# Reading a Nanobody Interface, One Mutation at a Time

The binder here covers a mostly greasy patch on its target, where two loops meet the faces of nearby helices. Exposed phenylalanine, leucine, isoleucine and methionine side chains make up much of the patch, with an aspartate and a few polar residues among them. The target is a bacterial oxidative damage protection protein, and the sequence shown may be one domain of it. The binder is a nanobody, a single antibody domain that makes contact mainly through three loops, CDR1 to CDR3.

Every structure and every outcome below is the output of a structure prediction model; none has been tested in the laboratory.

Target sequence: MATLKCSRCGQEREAVTNVAFYTGDVKDKLMANACQVCWDEWIKMQIMIINEYRLNLMDPKTDEFLNKQVLAFFNLDGGAKQASVDYVPPEGAE

Starting nanobody: QVQLQESGGGLVQTGGSLRLSCKASGRTRWIFWTAWSRQAPGKQREFVASINNLDESTYYSGSVKGRFTVSRDNAKETVYLQMNDLKPEDSAVYYCAADYNYDLSPYSEDYAYWGRGTQVTVSS

The two are predicted to dock like this:
């Protein structure tokens, strides 16, 4: 399958083929910049984030938060913005 | 919050094929599991097949394994059940189900959201 230079690991690897849970501009960025190996790592991290922060998957703020986190994980969150400061996760069991 | 609409049911002869569709609407982004179950008259609803949206792994009951295939089209918010080599004992109302709980057992019937069902009738 197609390869790309992954924006996270910097290596030329097979591109991700399916970015479950993401659509629109975020999906387009991920499909263009993420390798499958790093995508598998993100999926593990996403599950941990959902569980550790007790994220409410019915809440649109969770969508915004995870969009920001995946873009940050792949170094796609751009220049001078402060993405992570706009959302304080609910108090969790940590 | 999730609405599920099944379609594609009908009357088919033994040995025939049908493809069922389950269209999801509403808060569909975080659906981790989608499944098909069926219920024949006078019987309890039984598991048929499931698909995990995280890795697209699929699971089947023993009675349909090798004949039925579940698949997902993420862009259309639709899960399909391809039913081949149909037998009279496959006649039932087929239900689509969905759940946000990533920890669901692959063979679970304990789903939060259910469709209205679509009738499949296999004649001799």
């Amino acid at each position: 399958m197609a390869t790309l230079k992954c924006s996270r690991c910097g290596q030329e690897r097979e591109a991700v083929t399916n970015v479950a849970f993401y659509t629109g501009d975020v999906k387009d960025k991920l499909m263009a910049n993420a390798c499958q190996v790093c995508w598998d790592e993100w999926i593990k991290m996403q599950i941990m984030i959902i569980n550790e922060y007790r994220l409410n998957l019915m809440d649109p703020k969770t969508d915004e938060f995870l969009n920001k986190q995946v873009l940050a994980f792949f170094n796609l969150d751009g220049g001078a913005k402060q993405a992570s400061v706009d959302y304080v996760p609910p108090e969790g069991a940590e | 919050q999730v609405q599920l609409q099944e379609s594609g049911g009908g009357l088919v002869q033994t040995g025939g094929s049908l493809r069922l569709s389950c269209k999801a609407s509403g808060r569909t982004r975080w659906i981790f599991w989608t499944a098909w179950s069926r219920q024949a008259p006078g019987k309890q609803r039984e598991f048929v097949a499931s698909i995990n949206n995280l890795d697209e792994s699929t699971y089947y009951s023993g009675s349909v394994k090798g004949r039925f295939t579940v698949s997902r089209d993420n862009a259309k918010e639709t899960v399909y059940l391809q039913m081949n080599d149909l037998k009279p004992e496959d006649s039932a109302v087929y239900y689509c189900a969905a759940d946000y709980n990533y920890d669901l057992s692959p063979y679970s019937e304990d789903y939060a959201y259910w469709g209205r069902g679509t009738q499949v009738t296999v004649s001799s």

Numbering runs sequentially along each chain as shown, so it may differ from standard antibody schemes. The starting nanobody is the first template. Each mutant is compared with the current template and replaces it only if it is predicted to be better.

In the starting model, CDR1 does much of the work. Binder Arg27 and Arg29 both form salt bridges with target Asp63, while Trp30 and Phe32 pack against target Phe21. CDR2 reaches Phe21, Ile43 and Asn18, and CDR3 reaches Met58, Ile47 and Asn51.

## 1. p.Asn53Met

Does p.Asn53Met, in CDR2, make this nanobody a weaker binder of the target?

Result: Not weaker, just equivalent, according to the prediction. The template stays. Asn53 lies against target Phe21, and Met53 does the same. Binder Gln1 loses its contact with target Met58. Methionine is greasier than asparagine and should suit an aromatic neighbor, but any benefit is too small to show here.

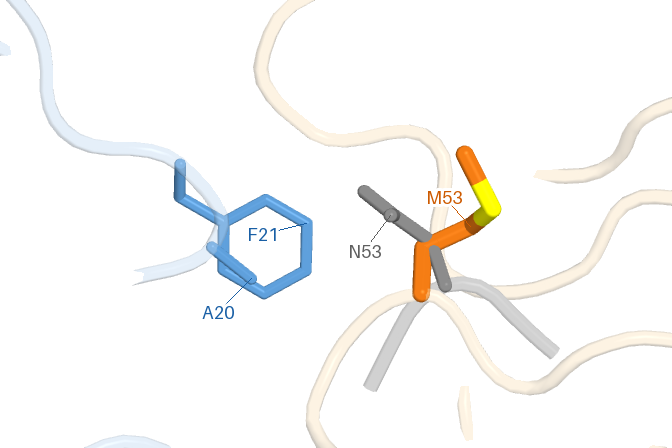
Close-up of p.Asn53Met with target Ala20 and Phe21; the old side chain is gray, the new one orange and the target's residues blue. Only one of the repeated predictions is pictured each time, with dashes for its possible hydrogen bonds; a bond that most other predictions lack is treated as absent in the text.

## 2. p.Tyr113Glu

Is the p.Tyr113Glu mutant, changed in CDR3, a stronger or weaker binder than the template?

Result: Neither; it is predicted to be about on par, and the template stays. Tyr113 sits at the margin, only grazing target Met58, and Glu113 has no lasting contact with the target. The likely reason is that a side chain contributing so little has little to lose.

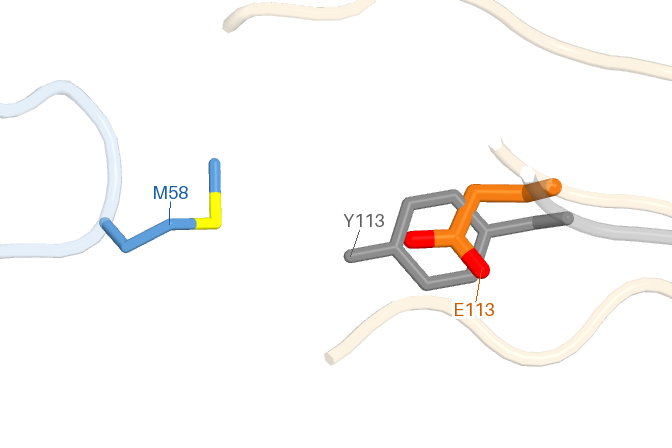
Close-up of p.Tyr113Glu with target Met58.

## 3. p.Trp30Arg + p.Tyr100Met

Could p.Trp30Arg in CDR1 plus p.Tyr100Met in CDR3 weaken the interaction with the target?

Result: Yes, the pair is predicted to weaken it, and the template stays. Trp30 packs on target Phe21, Gln46, Leu57 and Leu66 and hydrogen-bonds to Asp63; Tyr100 packs on Met58. The model cannot place the mutant with confidence, so its new contacts are unknown. Exchanging a broad aromatic for a charged chain in a greasy spot probably hurts, but the two mutations are not separated here.

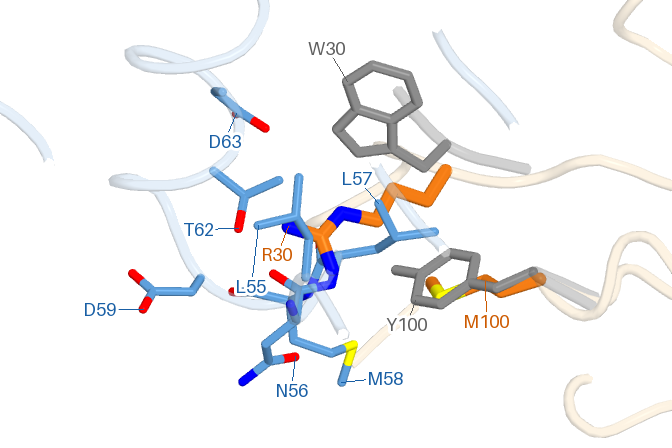
Close-up of p.Trp30Arg + p.Tyr100Met, laid onto the template's pose, with target Leu55, Asn56, Leu57, Met58, Asp59, Thr62 and Asp63.

## 4. p.Leu54Ile + p.Tyr102Arg

Do p.Leu54Ile in CDR2 and p.Tyr102Arg in CDR3 together make a weaker binder?

Result: Yes, a weaker binder by prediction. The template stays. Leu54 packs on target Phe21 and Ile43. Tyr102 packs on Ile47 and Asn51 and also hydrogen-bonds to Asn51. The mutant's placement is uncertain. Arginine puts a charge beside Ile47, a plausible cost, though the share due to Ile54 cannot be told.

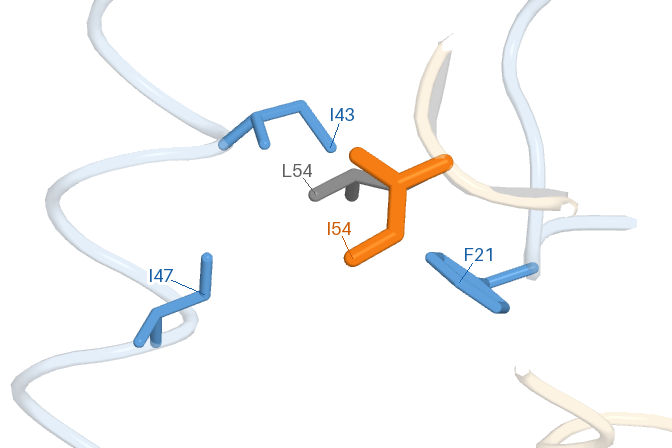
Close-up of p.Leu54Ile with target Phe21, Ile43 and Ile47.

## 5. p.Arg27Asp

Is the p.Arg27Asp mutant, changed in CDR1, stronger or weaker than the template?

Result: Weaker, the model predicts, so the template stays. Arg27 forms a salt bridge with target Asp63, hydrogen-bonds to the backbone of Leu57 and packs on Met58. No reliable pose emerges for the mutant. The charge offers a likely reason: aspartate places a negative group where the target already has one, turning attraction into repulsion.

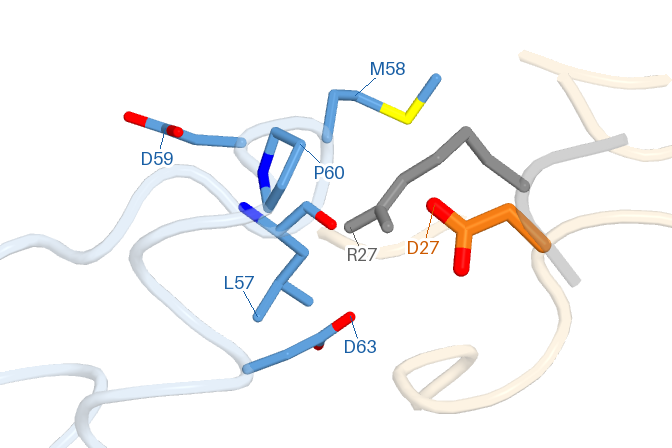
Close-up of p.Arg27Asp with target Leu57, Met58, Asp59, Pro60 and Asp63.

## 6. p.Tyr100Gly

Could p.Tyr100Gly, in CDR3, weaken the interaction with the target?

Result: Yes, it is expected to weaken it, and the template stays. Tyr100 packs on target Met58. Glycine has no side chain to fill that space, which probably explains the loss, although the mutant's pose is itself unsure.

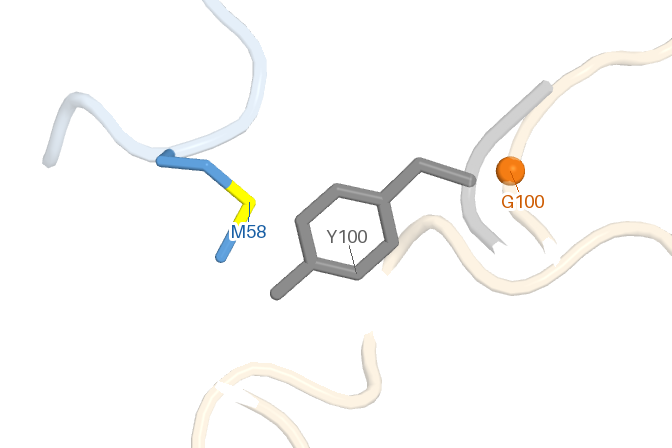
Close-up of p.Tyr100Gly with target Met58.

## 7. p.Ile31Leu + p.Tyr100Arg

Do p.Ile31Leu in CDR1 and p.Tyr100Arg in CDR3 together make this nanobody a weaker binder?

Result: Not weaker; stronger, by prediction. This mutant becomes the new template. Arg100 packs on both target Leu57 and Met58, where Tyr100 reaches only Met58. Residue 31 makes slight contact with Phe21 before and after. Elsewhere, Arg27 gains a hydrogen bond to the backbone of Asp59 and Trp30 gains packing on Tyr22, while Arg29 loses its salt bridge with Asp63. Arginine's long chain may help it cover more of the surface, but the gain belongs to the pair.

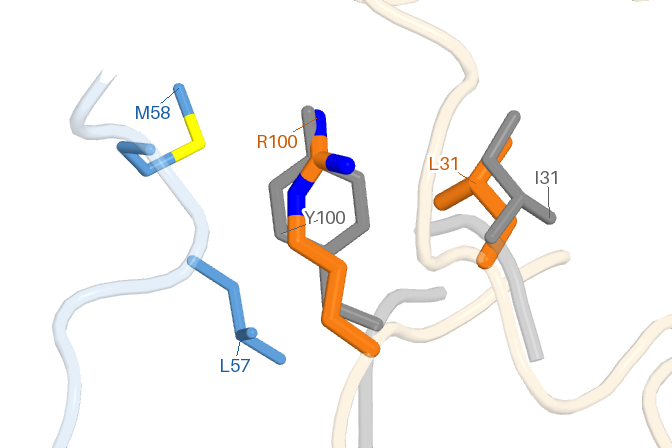
Close-up of p.Tyr100Arg + p.Ile31Leu with target Leu57 and Met58.

## 8. p.Leu31Ala

Is the p.Leu31Ala mutant, changed in CDR1, stronger or weaker than the new template?

Result: Far weaker, according to the model, and the template stays. Leu31 only grazes target Phe21, so its direct contacts do not account for so large a drop. The mutant also lacks a trustworthy pose. Alanine is much smaller, and perhaps the lost bulk matters to CDR1 itself.

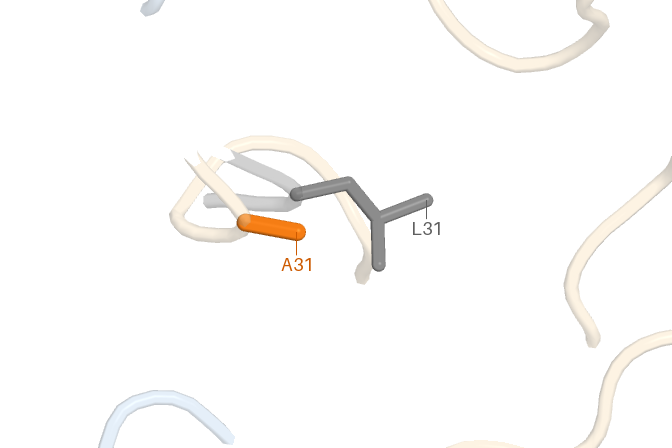
Close-up of p.Leu31Ala; no target residue is close enough to be drawn.

## 9. p.Arg29Ser + p.Leu31Ile

Could p.Arg29Ser plus p.Leu31Ile, both in CDR1, weaken the interaction?

Result: Yes, it is predicted to become far weaker, and the template stays. Arg29 hydrogen-bonds to the backbone of target Phe21 and to Asn67, and packs on Phe21, Tyr22 and Asp63. The model settles on no clear placement for the mutant. Serine is short and uncharged, so it probably cannot replace that network. The second mutation restores the starting isoleucine, and its share is unknown.

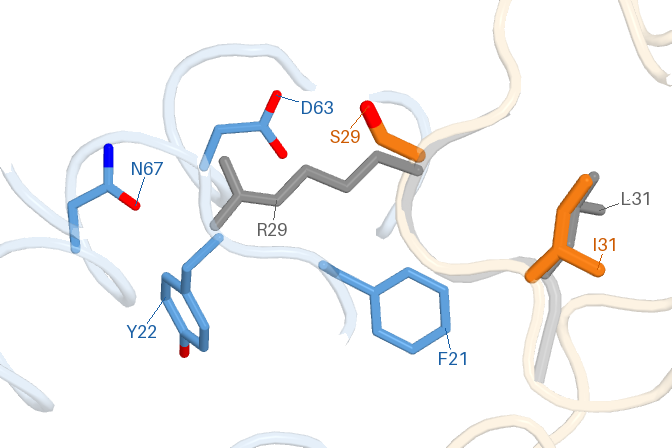
Close-up of p.Arg29Ser + p.Leu31Ile, laid onto the template's pose, with target Phe21, Tyr22, Asp63 and Asn67.

## 10. p.Asn53Met + p.Glu56Gly

Do p.Asn53Met and p.Glu56Gly, both in CDR2, make a weaker binder?

Result: Not weaker; the pair is predicted to be stronger and becomes the new template. Met53 keeps the packing on target Phe21. Gly56 gives up Glu56's hydrogen bond to Asn18 and makes no lasting contact. The contacts therefore do not explain the gain. Met53 alone made no difference in the starting design, but the template has changed since then, so the credit stays with the pair.

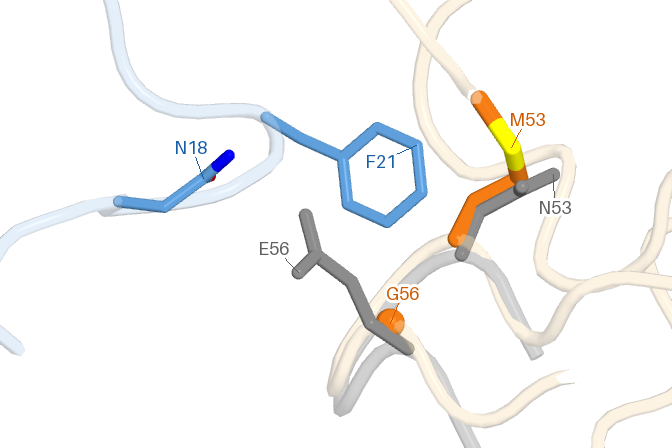
Close-up of p.Asn53Met + p.Glu56Gly with target Asn18 and Phe21.

## 11. p.Phe32Tyr

Is the p.Phe32Tyr mutant, changed in CDR1, stronger or weaker than the template?

Result: Far weaker, by prediction; the template stays. Phe32 packs on target Phe21, Ile47 and Leu57. Tyr32 keeps the first two, loses Leu57 and gains a hydrogen bond to Gln46. The likely problem is a polar hydroxyl group in a greasy setting, a cost the new hydrogen bond does not appear to repay.

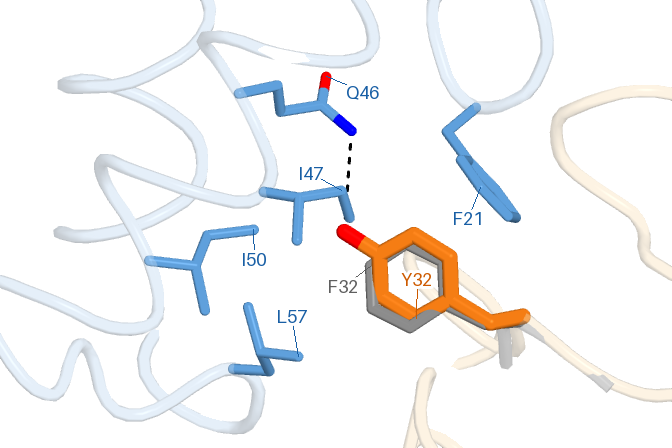
Close-up of p.Phe32Tyr with target Phe21, Gln46, Ile47, Ile50 and Leu57.

## 12. p.Phe32His

Could p.Phe32His, at the same CDR1 position, weaken the interaction?

Result: Yes, it likely weakens it, the model suggests, and the template stays. His32 keeps packing on target Phe21 but loses Ile47 and Leu57. Histidine is aromatic but more polar than phenylalanine, which again seems a poor match for greasy neighbors. The contacts do not explain why tyrosine, which keeps more of them, is predicted to fare worse.

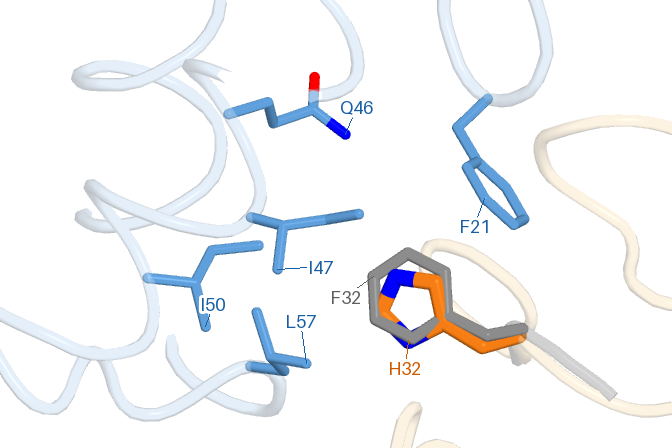
Close-up of p.Phe32His with target Phe21, Gln46, Ile47, Ile50 and Leu57.

## 13. p.Phe32Leu + p.Arg100Ile

Do p.Phe32Leu in CDR1 and p.Arg100Ile in CDR3 together make a weaker binder?

Result: Yes, a far weaker one by prediction, and the template stays. Phe32 packs on target Phe21, Ile47 and Leu57; Arg100 packs on Leu57 and Met58. The mutant has no dependable pose. Both replacements are greasy but smaller, so lost reach is a possible cause. The two effects cannot be divided.

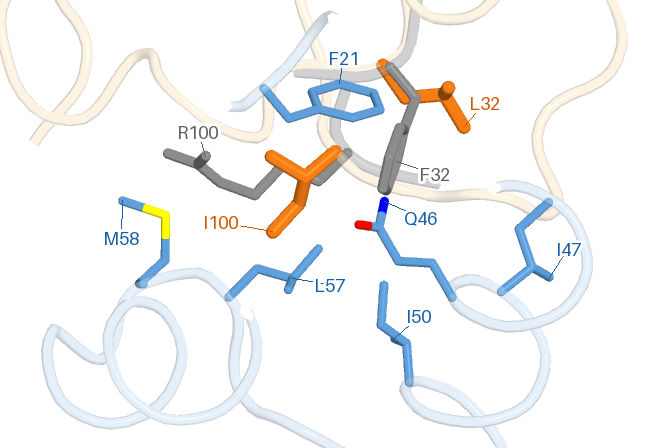
Close-up of p.Phe32Leu + p.Arg100Ile with target Phe21, Gln46, Ile47, Ile50, Leu57 and Met58.

## 14. p.Trp30Asp + p.Tyr102Leu

Is the mutant with p.Trp30Asp in CDR1 and p.Tyr102Leu in CDR3 stronger or weaker than the template?

Result: Far weaker, the model predicts; the template stays. Trp30 packs on target Phe21, Tyr22, Gln46, Leu57 and Leu66 and hydrogen-bonds to Asp63, while Tyr102 packs on Ile47. The mutant's position is unclear. Aspartate is small and negative, probably a poor fit both for the greasy residues and for nearby Asp63. This pair alone does not show what Leu102 contributes.

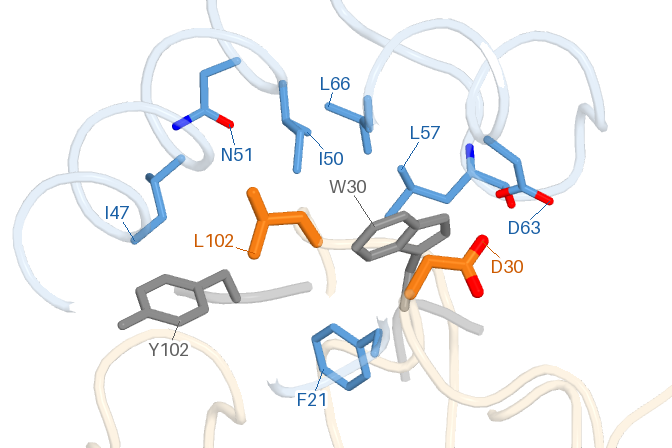
Close-up of p.Trp30Asp + p.Tyr102Leu with target Phe21, Ile47, Ile50, Asn51, Leu57, Asp63 and Leu66.

## 15. p.Tyr102Leu

Could p.Tyr102Leu alone, in CDR3, weaken the interaction?

Result: Yes, it is expected to weaken it, though less drastically than the preceding pair. The template stays. Leu102 still packs on target Ile47, but binder Phe32 loses its own contact there. Leucine lacks tyrosine's aromatic ring, which may be what this spot misses. The comparison also suggests that Asp30 adds harm of its own.

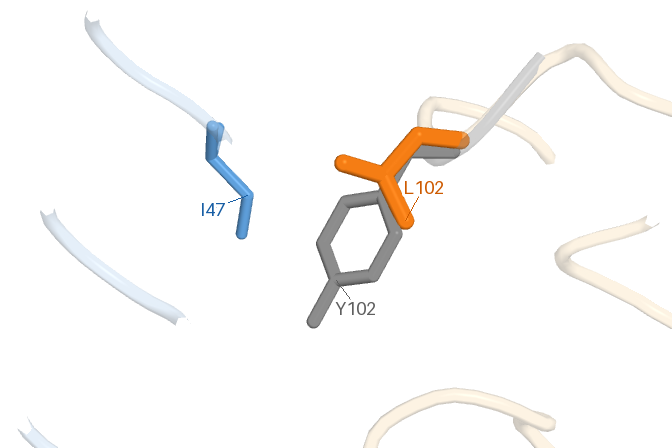
Close-up of p.Tyr102Leu with target Ile47.

## 16. p.Leu54Ser

Does p.Leu54Ser, in CDR2, make this nanobody a weaker binder?

Result: Not weaker; stronger, by prediction, and it becomes the new template. Leu54 packs on target Phe21, Ile43 and Ile47, whereas Ser54 only brushes Ala20, Phe21, Trp39 and Ile43. Phe32 exchanges its contact with Ile47 for one with Ile50. Fewer contacts do not explain a gain; perhaps a smaller side chain is simply easier to accommodate here.

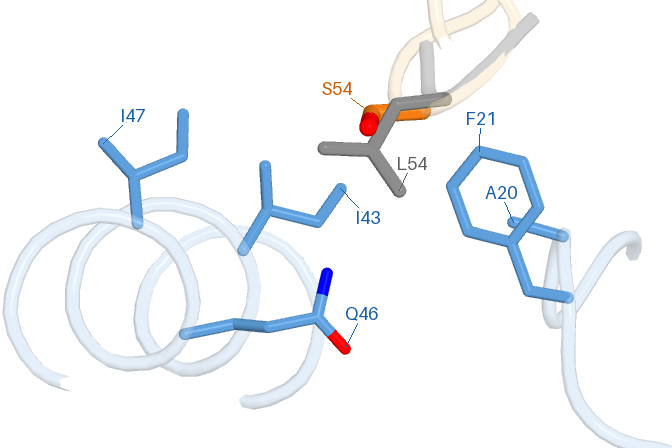
Close-up of p.Leu54Ser with target Ala20, Phe21, Ile43, Gln46 and Ile47.

## 17. p.Arg29Glu

Is the p.Arg29Glu mutant, changed in CDR1, stronger or weaker than the template?

Result: Far weaker, according to the prediction, and the template stays. Arg29 hydrogen-bonds to the backbone of target Phe21 and to Asn67, and packs on Phe21, Tyr22 and Asp63. The mutant cannot be placed reliably. Glutamate reverses the charge beside Asp63, so repulsion is a likely cause.

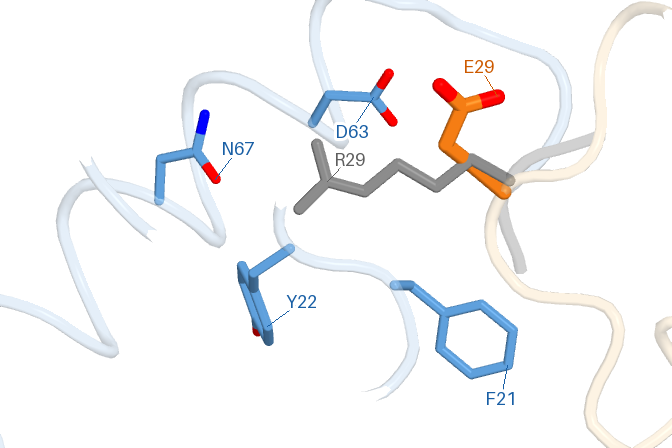
Close-up of p.Arg29Glu with target Phe21, Tyr22, Asp63 and Asn67.

## 18. p.Arg29Glu + p.Phe32Leu

Could p.Arg29Glu plus p.Phe32Leu, both in CDR1, weaken the interaction?

Result: Yes, it is predicted to be far weaker, and the template stays. The mutant puts at risk Arg29's network and Phe32's packing on target Phe21, Ile50 and Leu57, and its pose is not convincing. Glu29 alone is already predicted to do great harm, probably through its charge, so any added effect of Leu32 cannot be read.

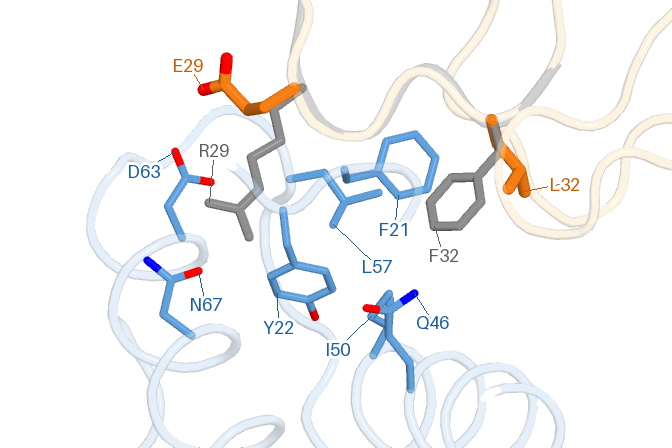
Close-up of p.Arg29Glu + p.Phe32Leu, laid onto the template's pose, with target Phe21, Tyr22, Gln46, Ile50, Leu57, Asp63 and Asn67.

## The final design

The best design is the template set by p.Leu54Ser. It carries p.Ile31Leu, p.Asn53Met, p.Leu54Ser, p.Glu56Gly and p.Tyr100Arg, and is predicted to bind far better than the starting nanobody.

Final nanobody: QVQLQESGGGLVQTGGSLRLSCKASGRTRWLFWTAWSRQAPGKQREFVASINMSDGSTYYSGSVKGRFTVSRDNAKETVYLQMNDLKPEDSAVYYCAADRNYDLSPYSEDYAYWGRGTQVTVSS

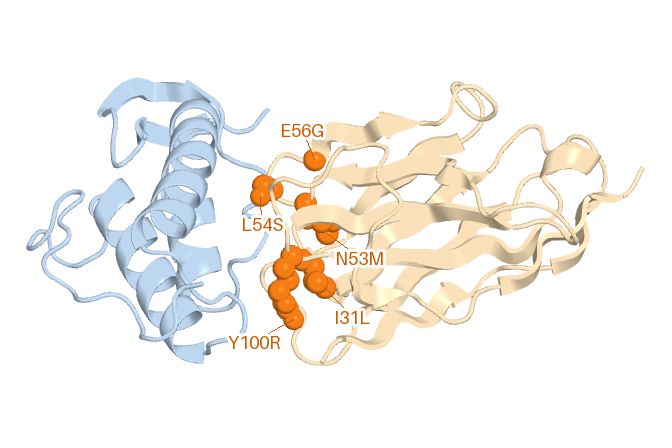
The whole final complex, with the target pale blue, the binder pale orange and the side chains that differ from the start shown as orange spheres.

## What this target wants from a binder

The predictions favor a CDR1 that combines positive charge with aromatic bulk. Positions 27 and 29 want arginine, close to target Asp63; acidic replacements fare badly at both, and serine at 29 fails in a pair. Position 32 wants phenylalanine against Phe21, Leu57 and the neighboring isoleucines. Tyrosine and histidine are both predicted to be worse, and leucine appears only in failing pairs. Tryptophan looks best at 30, though its charged replacements were always tested with a second mutation. Leucine at 31 clearly beats alanine, despite touching the target very little.

In CDR3, position 102 favors tyrosine near Ile47. Position 100 needs a side chain that covers Met58: glycine is worse, and arginine appears in a winning pair. Position 113 seems tolerant.

CDR2 is the place for restraint. Serine at 54 is predicted to help, while methionine at 53 and glycine at 56 help as a pair. More contacts are therefore not always better. Above all, the predictions advise against negative charge near Asp63 and added polarity at position 32.